Researcher: The target is a YbhB/YbcL family Raf kinase inhibitor-like protein from Lactobacillales: MQLTSTGIHNGYFDDIYGGYSDALNEIGMPTYSIPFIIEQAPADTVTYAAIFYDLDAYEVTKGFPWIHWTLANLKATTVLANSSQQSPAFVQGVNTWHSPMTDNQAAEASACYGGMTPPNRDHTYTLTVFALDCSLDLEDGFYLNQLTTAMKGHILDKAVLEAKYRQFKH

The starting antibody Fv, numbered sequentially along each chain, is: VH: EVQLVQSGAEVKKPGSSVKVSCKASGGSSSFVYVSWVRQAPGQGLEWMGVIVPYLGTINYAQKFQGRVTITADESTSTAYMELSSLRSEDTAVYYCARHEKLLSSGVSWGQGTLVTVSS VL: NFMLTQPHSVSESPGKTVTISCTRSSGLIIGNNVQWYQQRPGSAPTTVIYEADKRASGVPDRFSGSIDSSSNSASLTISGLKTEDEADYYCQSGLGYLFIRVFGGGTKLTVL

Folding the sequences together gives this model.
């Protein structure tokens, strides 16, 4: 299985997918989600799940990666830009903006794609997509641990896509 | 416990700028953000703005937008507030407040910096 | 934009209980962090309550915070009043945006 994205140029995600975007929600989070394409999935694939995260956030947060997007029950192999905000057929989990770190308690504002805003330097962001043999019993607002538990025993294949986002300066 | 030490009192002329520093010692290296608050003589507390380094966020109260700049230097654990185009009504005590989240919780206050704007 | 309304002053006798209200004009007060600060004359503020109902380190358990969603308000309650509690008290709440805050106008507590 392989992943590509039309939103990546010269190893970088385009500015629109992060803090340089004008597409902000009510908590000031960028929401314009990355596009990606899934190819060469196993023939018995029923749905896909994805996790989009920043491990380099560990050096800023001093111990915590940043989860930017989680999704399940994706059936299409082409995910268009801004799909997170377009009433998608797939379900979306809460991102790390739903945490004490951001002083945000509203899960609904964070049950979507949260854009890239690396504060100290360019960060590498990782998209992991899982091909699954079933649909998962999850609803919007699920937690990452609920996704990983629901996937156990159902993963047919996975693929990883990495690119950088440039340091977000205010 | 965290200690916050601000720069000393300043006397400024109208139309000039002031830059107040706030240095932290002790405390957590976890999720820390700094807000700036002022208090004019005989008045209440007034929120000016905030810097959140771990999110790359800087926000200002609308009243101060365009005149205030808040920065931080994490290598020295120091936050700064600069207020430009000073007027007599900017005479106040300026406070930094350091907020710690997750590993420790709480708000620590600097001692305050008196800025006097006199003609 | 919203305002936080506090009574201008309150007074009560030593040993009694006082409650200071903080009413939010728009947007729900529930789901935003609420802080209460104490300020004695000539001193910097200190934190009494954070996250609506949690006492700061070293604050006596006679100080408590609460939220009343029906009135869209927060309250600071001080039981067993002591003369050293005489101070100005400020509430603070957020707009639900990244760390934007507003102070209440402040309440002068007199212990008679």
């Amino acid at each position: 299985m392989q992943l590509t994205s039309t939103g990546i140029h010269n190893g970088y995600f385009d500015d629109i997918y992060g803090g340089y975007s004008d597409a902000l929600n009510e908590i000031g989070m960028p929401t314009y989600s990355i596009p990606f394409i899934i190819e060469q999935a196993p023939a018995d694939t029923v749905t896909y799940a994805a996790i989009f995260y920043d491990l380099d956030a560990y050096e800023v947060t001093k111990g915590f990666p940043w989860i930017h997007w989680t999704l399940a029950n994706l059936k299409a192999t082409t995910v268009l830009a801004n799909s997170s905000q377009q009433s998608p057929a797939f379900v979306q989990g809460v991102n790390t903006w739903h945490s004490p770190m951001t002083d945000n308690q509203a899960a609904e504002a964070s049950a979507c794609y949260g854009g890239m805003t690396p504060p100290n330097r360019d960060h590498t962001y990782t998209l992991t997509v899982f091909a699954l043999d079933c649909s998962l019993d999850l609803e919007d607002g699920f937690y990452l641990n609920q996704l990983t538990t629901a996937m156990k025993g159902h993963i047919l294949d996975k693929a990883v896509l990495e690119a950088k986002y440039r340091q977000f300066k205010h | 416990e965290v200690q916050l030490v601000q720069s000393g009192a300043e006397v400024k002329k109208p139309g000039s700028s002031v830059k107040v520093s706030c240095k932290a010692s002790g405390g957590s290296s976890s999720f820390v953000y700094v807000s700036w608050v002022r208090q004019a003589p005989g008045q209440g507390l007034e929120w000016m703005g905030v810097i959140v380094p771990y999110l790359g966020t800087i926000n200002y109260a609308q009243k101060f937008q365009g005149r205030v700049t808040i920065t931080a230097d994490e290598s020295t654990s120091t936050a700064y507030m600069e207020l430009s185009s000073l007027r007599s009504e900017d005479t106040a005590v300026y406070y930094c407040a350091r907020h710690e989240k997750l590993l420790s919780s709480g708000v620590s206050w600097g001692q305050g910096t008196l800025v006097t704007v006199s003609s | 934009n919203f305002m936080l309304t506090q009574p201008h002053s309150v007074s009560e006798s030593p040993g009694k209980t006082v409650t200071i209200s903080c009413t939010r004009s728009s947007g729900l007060i529930i789901g935003n962090n609420v802080q209460w600060y104490q300020q004695r004359p000539g001193s910097a503020p200190t934190t009494v309550i954070y996250e609506a109902d949690k006492r700061a380190s070293g604050v006596p358990d006679r100080f408590s915070g609460s939220i009343d969603s029906s009135s869209n308000s927060a309250s600071l309650t001080i039981s067993g009043l002591k003369t050293e509690d005489e101070a100005d008290y400020y509430c603070q709440s957020g707009l639900g945006y990244l760390f934007i805050r507003v102070f209440g106008g402040g309440t002068k507590l007199t212990v008679l």

Modeller: All structures and outcomes here are computed rather than measured, so real binding may differ.

Researcher: The first round is heavy T57→F + K101→G. T57 grazes target H170, and K101 forms a salt bridge with target D103. Is this variant worse at binding than the start?

Modeller: Yes, it's predicted to be worse, with no reliable pose. Glycine probably leaves a gap beside target D103 and loosens CDR-H3, though either swap could be responsible.

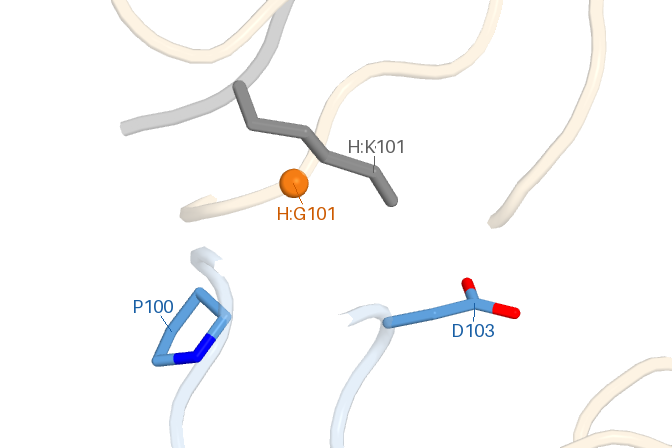
Heavy K101→G is shown with the old side chain in gray, the new residue in orange, and target P100 and D103 in blue. In every panel, a dashed line is a polar contact in that particular model; the text goes by what most predictions agree on, which may be fewer bonds.

Researcher: Heavy K101→W + L102→N replaces that lysine and a leucine resting against target F64. Would the antibody bind any differently?

Modeller: Yes, more weakly in the prediction, and its placement is uncertain. Tryptophan may be too bulky here, or polar asparagine may be a poor partner for the target's aromatic ring.

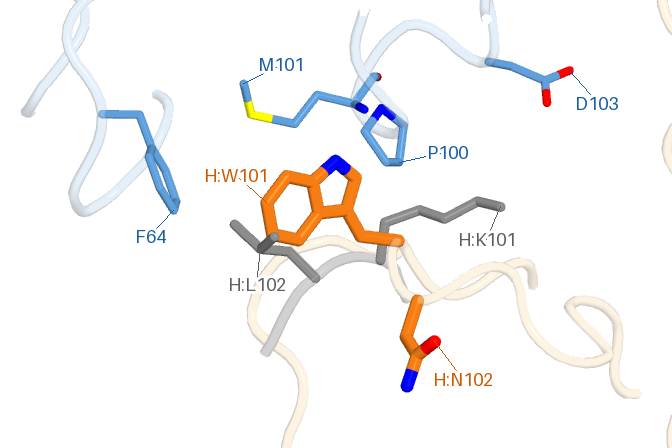
Heavy K101→W + L102→N appears with target F64, P100, M101 and D103.

Researcher: In CDR-H2, heavy P53 brushes target V60, while heavy Y54 lies against target M101 and hydrogen-bonds to its backbone. Would P53→F + Y54→W disrupt binding?

Modeller: Yes, predicted binding is disrupted, so the start remains the working design. No dependable pose emerges, but losing the tyrosine hydroxyl or crowding the loop with larger rings could explain it.

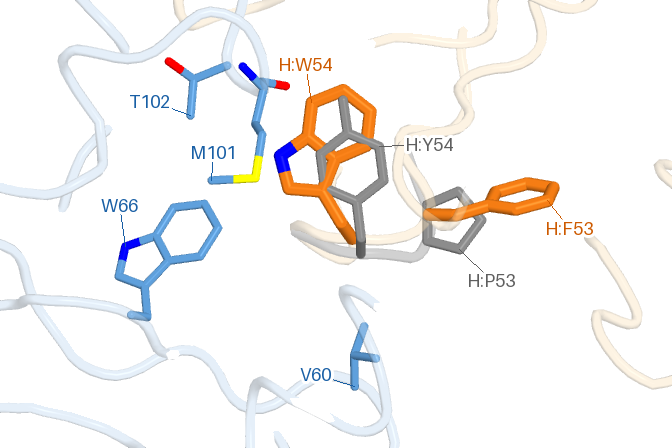
Heavy P53→F + Y54→W is laid onto the earlier pose beside target V60, W66, M101 and T102.

Researcher: Heavy S28→T + T57→I changes a serine with no steady target contact and the threonine grazing target H170. Is this variant worse than the working design?

Modeller: No, it's predicted to bind better, and both swaps are kept. Neither new residue steadily touches the target. Elsewhere, light N32 gains a hydrogen bond to the target's E26 backbone and packing against I27, and light E51 meets target Q105. Local contacts don't explain the gain.

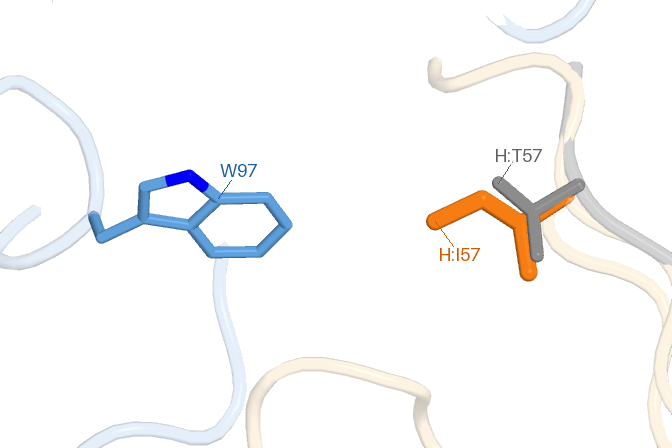
Heavy T57→I is shown near target W97, with the old binder laid onto the new pose.

Researcher: Heavy G56 skims target V60 and P119, and light F99 packs against target T102 and D103. Would heavy G56→V + light F99→L change binding?

Modeller: Yes, it's expected to be far weaker, with no trustworthy pose. Branched valine may strain the heavy loop, or leucine may fail to replace the ring's broad packing surface.

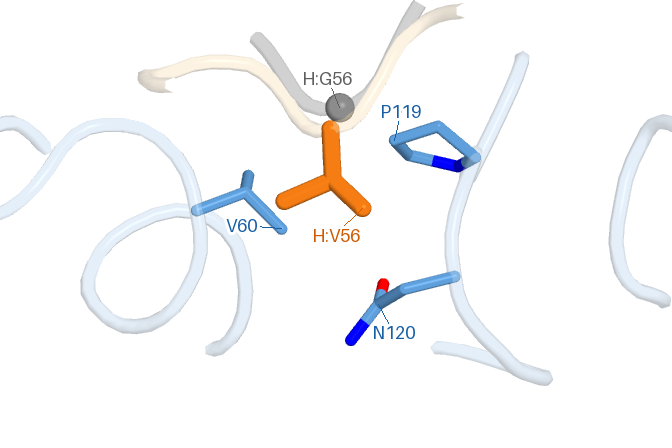
Heavy G56→V is overlaid on the earlier pose with target V60, P119 and N120.

Researcher: Heavy L103 has no stable target contact, whereas light N32 holds the target's E26 backbone and I27. Would heavy L103→Q + light N32→A disrupt binding?

Modeller: Yes, modelled binding weakens, and the pose shifts. Light A32 now meets target D103, and light Y97 meets target I27. Heavy Y33 and light N33 lose hydrogen bonds to target D103, and light L28 leaves target E26. Alanine's side chain cannot hydrogen-bond, which may let the loop slip.

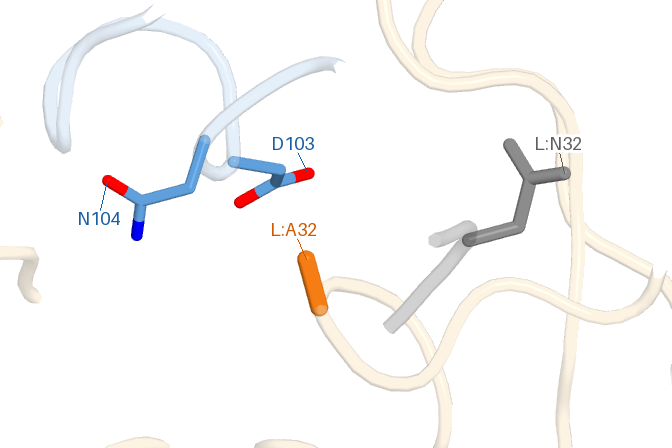
Light N32→A appears with target D103 and N104, with the old binder laid onto the new pose.

Researcher: Light E51 rests on target Q105, and light F99 on target T102 and D103. Is the E51→L + F99→Y variant worse at binding?

Modeller: Yes, far worse by prediction, and its contacts are uncertain. Leucine may suit that polar patch poorly, or the added hydroxyl may not fit where phenylalanine sits.

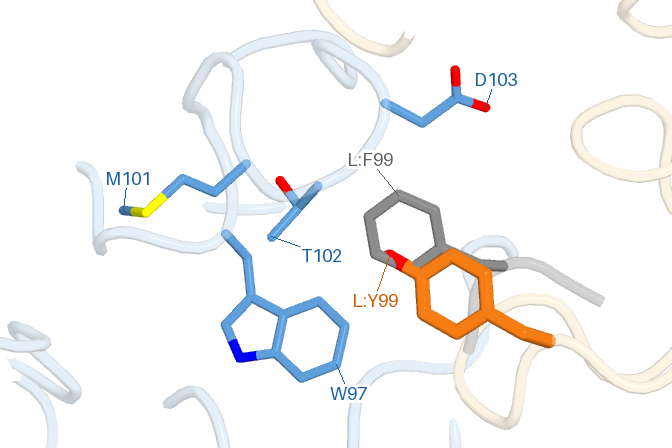
Light F99→Y is shown among target W97, M101, T102 and D103.

Researcher: Take heavy Y54→F + heavy K101→G + light N32→Y. The old residues hydrogen-bond to the target backbone at M101, T102 and E26 respectively, and the lysine also pairs with target D103. Would binding differ?

Modeller: Yes, it's computed to be far weaker, without a settled pose. Disturbing polar anchors in several loops at once is a plausible cause, but I can't single out one swap.

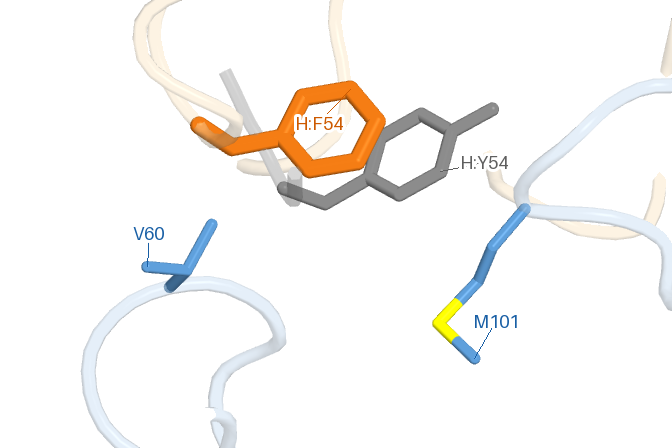
Heavy Y54→F appears beside target V60 and M101.

Researcher: Heavy P53→T + light N32→Q + light F99→L alters the residues touching target V60, E26 and I27, and T102 and D103, respectively. Would it disrupt binding?

Modeller: Yes, severely in the prediction, leaving no reliable placement. Threonine may relax the proline's turn, glutamine may overshoot the backbone bond, and leucine again removes a flat ring.

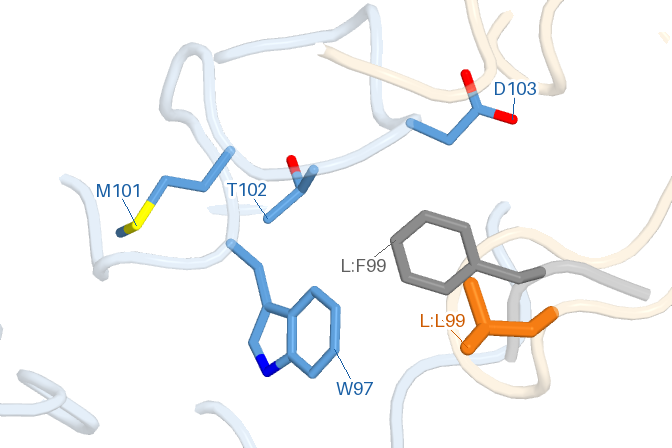
Light F99→L is laid onto the earlier pose among target W97, M101, T102 and D103.

Researcher: Light F99→M alone replaces that ring against target T102 and D103. Is it worse at binding than the working design?

Modeller: Yes, it's predicted to be worse. Methionine keeps the packing on target D103 but not T102, and light E51 loses target Q105. This suggests a flexible chain covers that loop less well than a rigid ring.

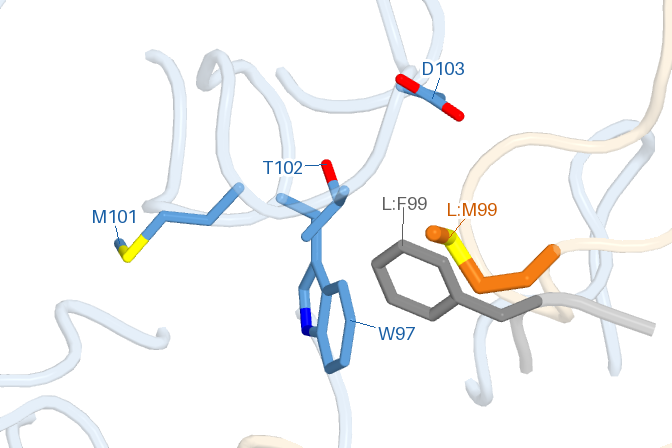
Light F99→M is shown with target W97, M101, T102 and D103.

Researcher: Heavy Y54 packs against and hydrogen-bonds to target M101, and light L28 leans on target E26. Would heavy Y54→F + light L28→I leave binding any different?

Modeller: Yes, expected binding is far weaker, and the pose is unresolved. Both swaps look conservative, but phenylalanine lacks the hydroxyl and isoleucine branches closer to the backbone. Either could matter.

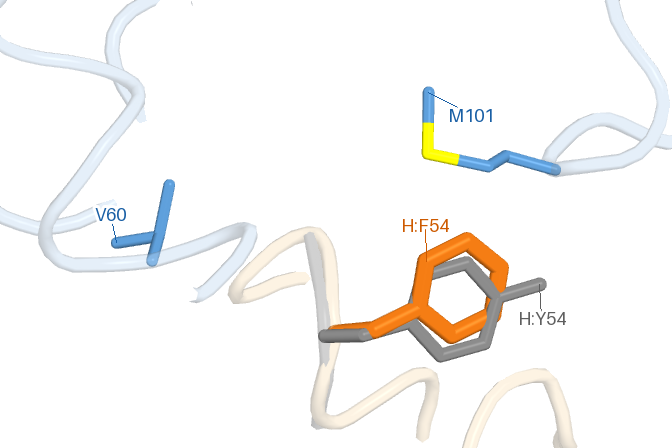
Heavy Y54→F is overlaid on the earlier pose beside target V60 and M101.

Researcher: Light L98, in CDR-L3, makes no lasting contact with the target. Would L98→W disrupt binding?

Modeller: No, it greatly enhances predicted binding and joins the working design. Tryptophan packs against target G28, P30 and F168 and hydrogen-bonds to the G28 backbone. Its large ring probably reaches a surface leucine cannot, while supplying an NH donor. Light Y97 also gains target I27, light E51 moves from target Q105 to N104, and light N33 releases target D103.

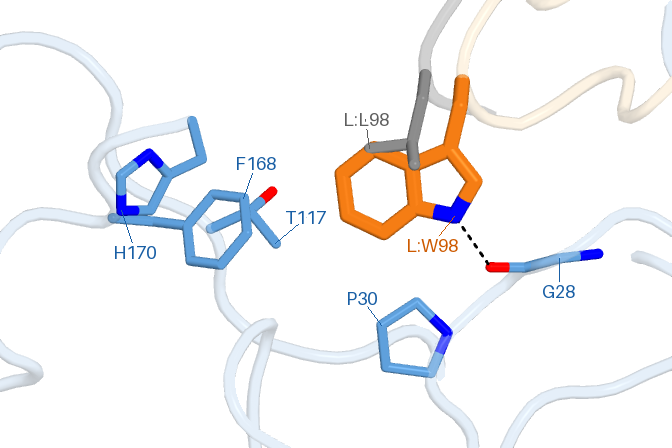
Light L98→W appears with target G28, P30, T117, F168 and H170.

Researcher: Light N32 still bonds to the target's E26 backbone and touches I27. Is the N32→M variant worse at binding?

Modeller: Yes, far worse in the model. Methionine retains target I27 but loses the hydrogen bond. Light-chain contacts form with target D103 and Q105, while heavy Y33 loses target D103 and heavy L55 loses target W97. The short amide seems to position the antibody in a way that packing alone cannot.

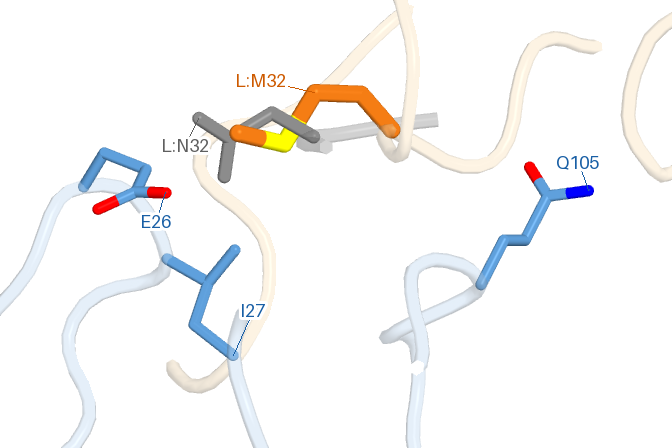
Light N32→M is shown beside target E26, I27 and Q105.

Researcher: Heavy G56 only skims target V60 and P119, as light G31 does target I27, Q105 and A106. Would heavy G56→R + light G31→L change binding?

Modeller: Yes, it's predicted to be stronger, and both carry forward. Heavy R56 packs against target P119, light L31 against target E26, and heavy I57 now reaches target H170. Side chains probably fill space the glycines leave empty, though their separate contributions are unknown.

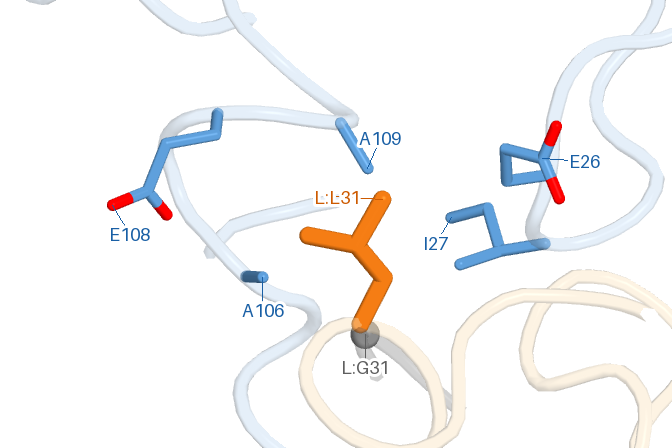
Light G31→L appears with target E26, I27, A106, E108 and A109.

Researcher: Heavy K101 pairs with target D103, light L28 touches target E26 and bonds to it through its own backbone, and light I30 has no steady contact. Would heavy K101→L + light L28→R + light I30→E disrupt binding?

Modeller: No, computed binding improves, and all three are kept. Heavy L101 packs against target M101 and D103, light R28 forms salt bridges with target E26 and E108, and light E30 grazes target A106. Other contacts form with target N120, E108 and Q105, while the heavy chain gives up some with target D103, K62 and F64. Arginine plausibly suits the acidic patch, and leucine's packing may offset the lysine's lost salt bridge.

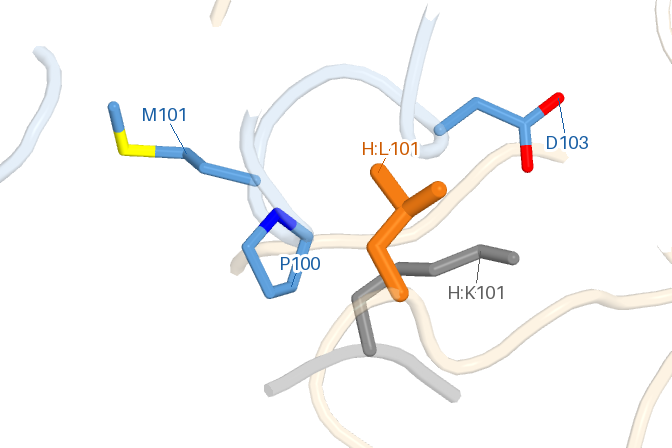
Heavy K101→L is shown against target P100, M101 and D103.

Researcher: Light L31 lies against target E26 and E108, and the backbone of light G96 bonds to target Q105. Is the L31→G + G96→N variant worse at binding?

Modeller: Yes, it's predicted to be worse, so neither is kept. Light N96 preserves the backbone bond, but light G31 only brushes target I27 and A106. Although light W98 gains packing on target P30, light R28 loses its salt bridges and heavy F31 loses target F64. The leucine may help brace the arginine against the acidic patch.

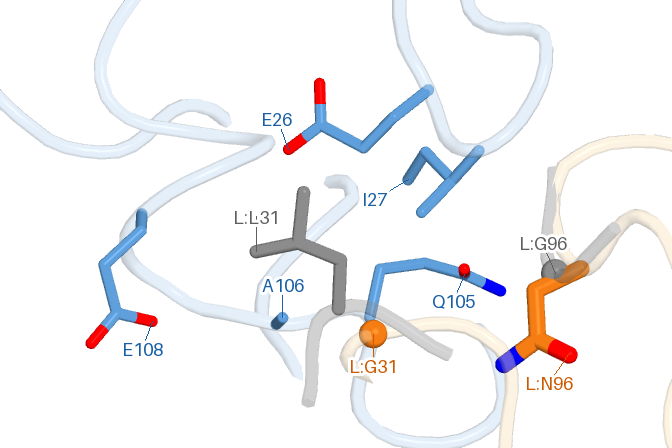
Light L31→G + G96→N appears with target E26, I27, Q105, A106 and E108.

Researcher: Which design is best overall?

Modeller: The one carrying heavy S28→T + G56→R + T57→I + K101→L and light L28→R + I30→E + G31→L + L98→W. It has a confidently modelled interface and is predicted to bind far better than the start: VH: EVQLVQSGAEVKKPGSSVKVSCKASGGTSSFVYVSWVRQAPGQGLEWMGVIVPYLRIINYAQKFQGRVTITADESTSTAYMELSSLRSEDTAVYYCARHELLLSSGVSWGQGTLVTVSS VL: NFMLTQPHSVSESPGKTVTISCTRSSGRIELNNVQWYQQRPGSAPTTVIYEADKRASGVPDRFSGSIDSSSNSASLTISGLKTEDEADYYCQSGLGYWFIRVFGGGTKLTVL

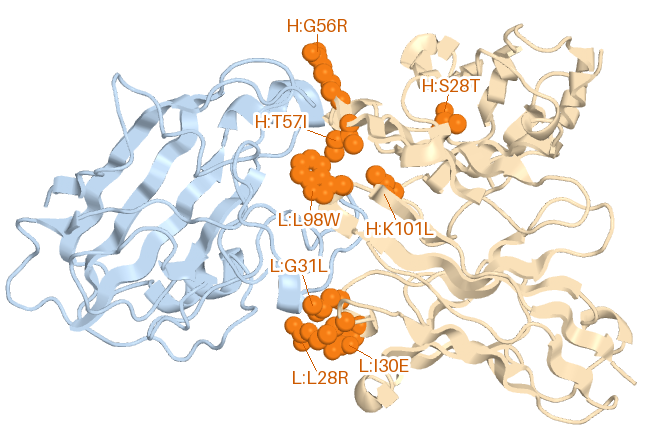
The final complex shows the target in pale blue and the binder in pale orange, with side chains that differ from the start as orange spheres.

Researcher: What does this target want from a binder?

Modeller: The predictions favor broad packing over its loops, secured by hydrogen bonds to its backbone. The clearest gain is tryptophan at light 98, which joins light Y97 in covering the surface around target G28. Light R28 and L31 offer positive charge and packing at target E26 and E108, while light R101 pairs with target D103. On the heavy chain, hydrophobic F31, L101 and L102 surround target M101, L55 meets target W66, and the long R56 reaches target P119. Apart from the tryptophan, the retained swaps are supported only in combination.

The predictions also favor keeping asparagine at light 32, although its hydrogen bond is absent from the final model, and phenylalanine at light 99. Methionine at either position lowers expected binding. More tentatively, since the evidence comes from combined swaps, they argue against replacing heavy P53 or Y54, putting glycine or tryptophan at heavy 101, or returning light 31 to glycine.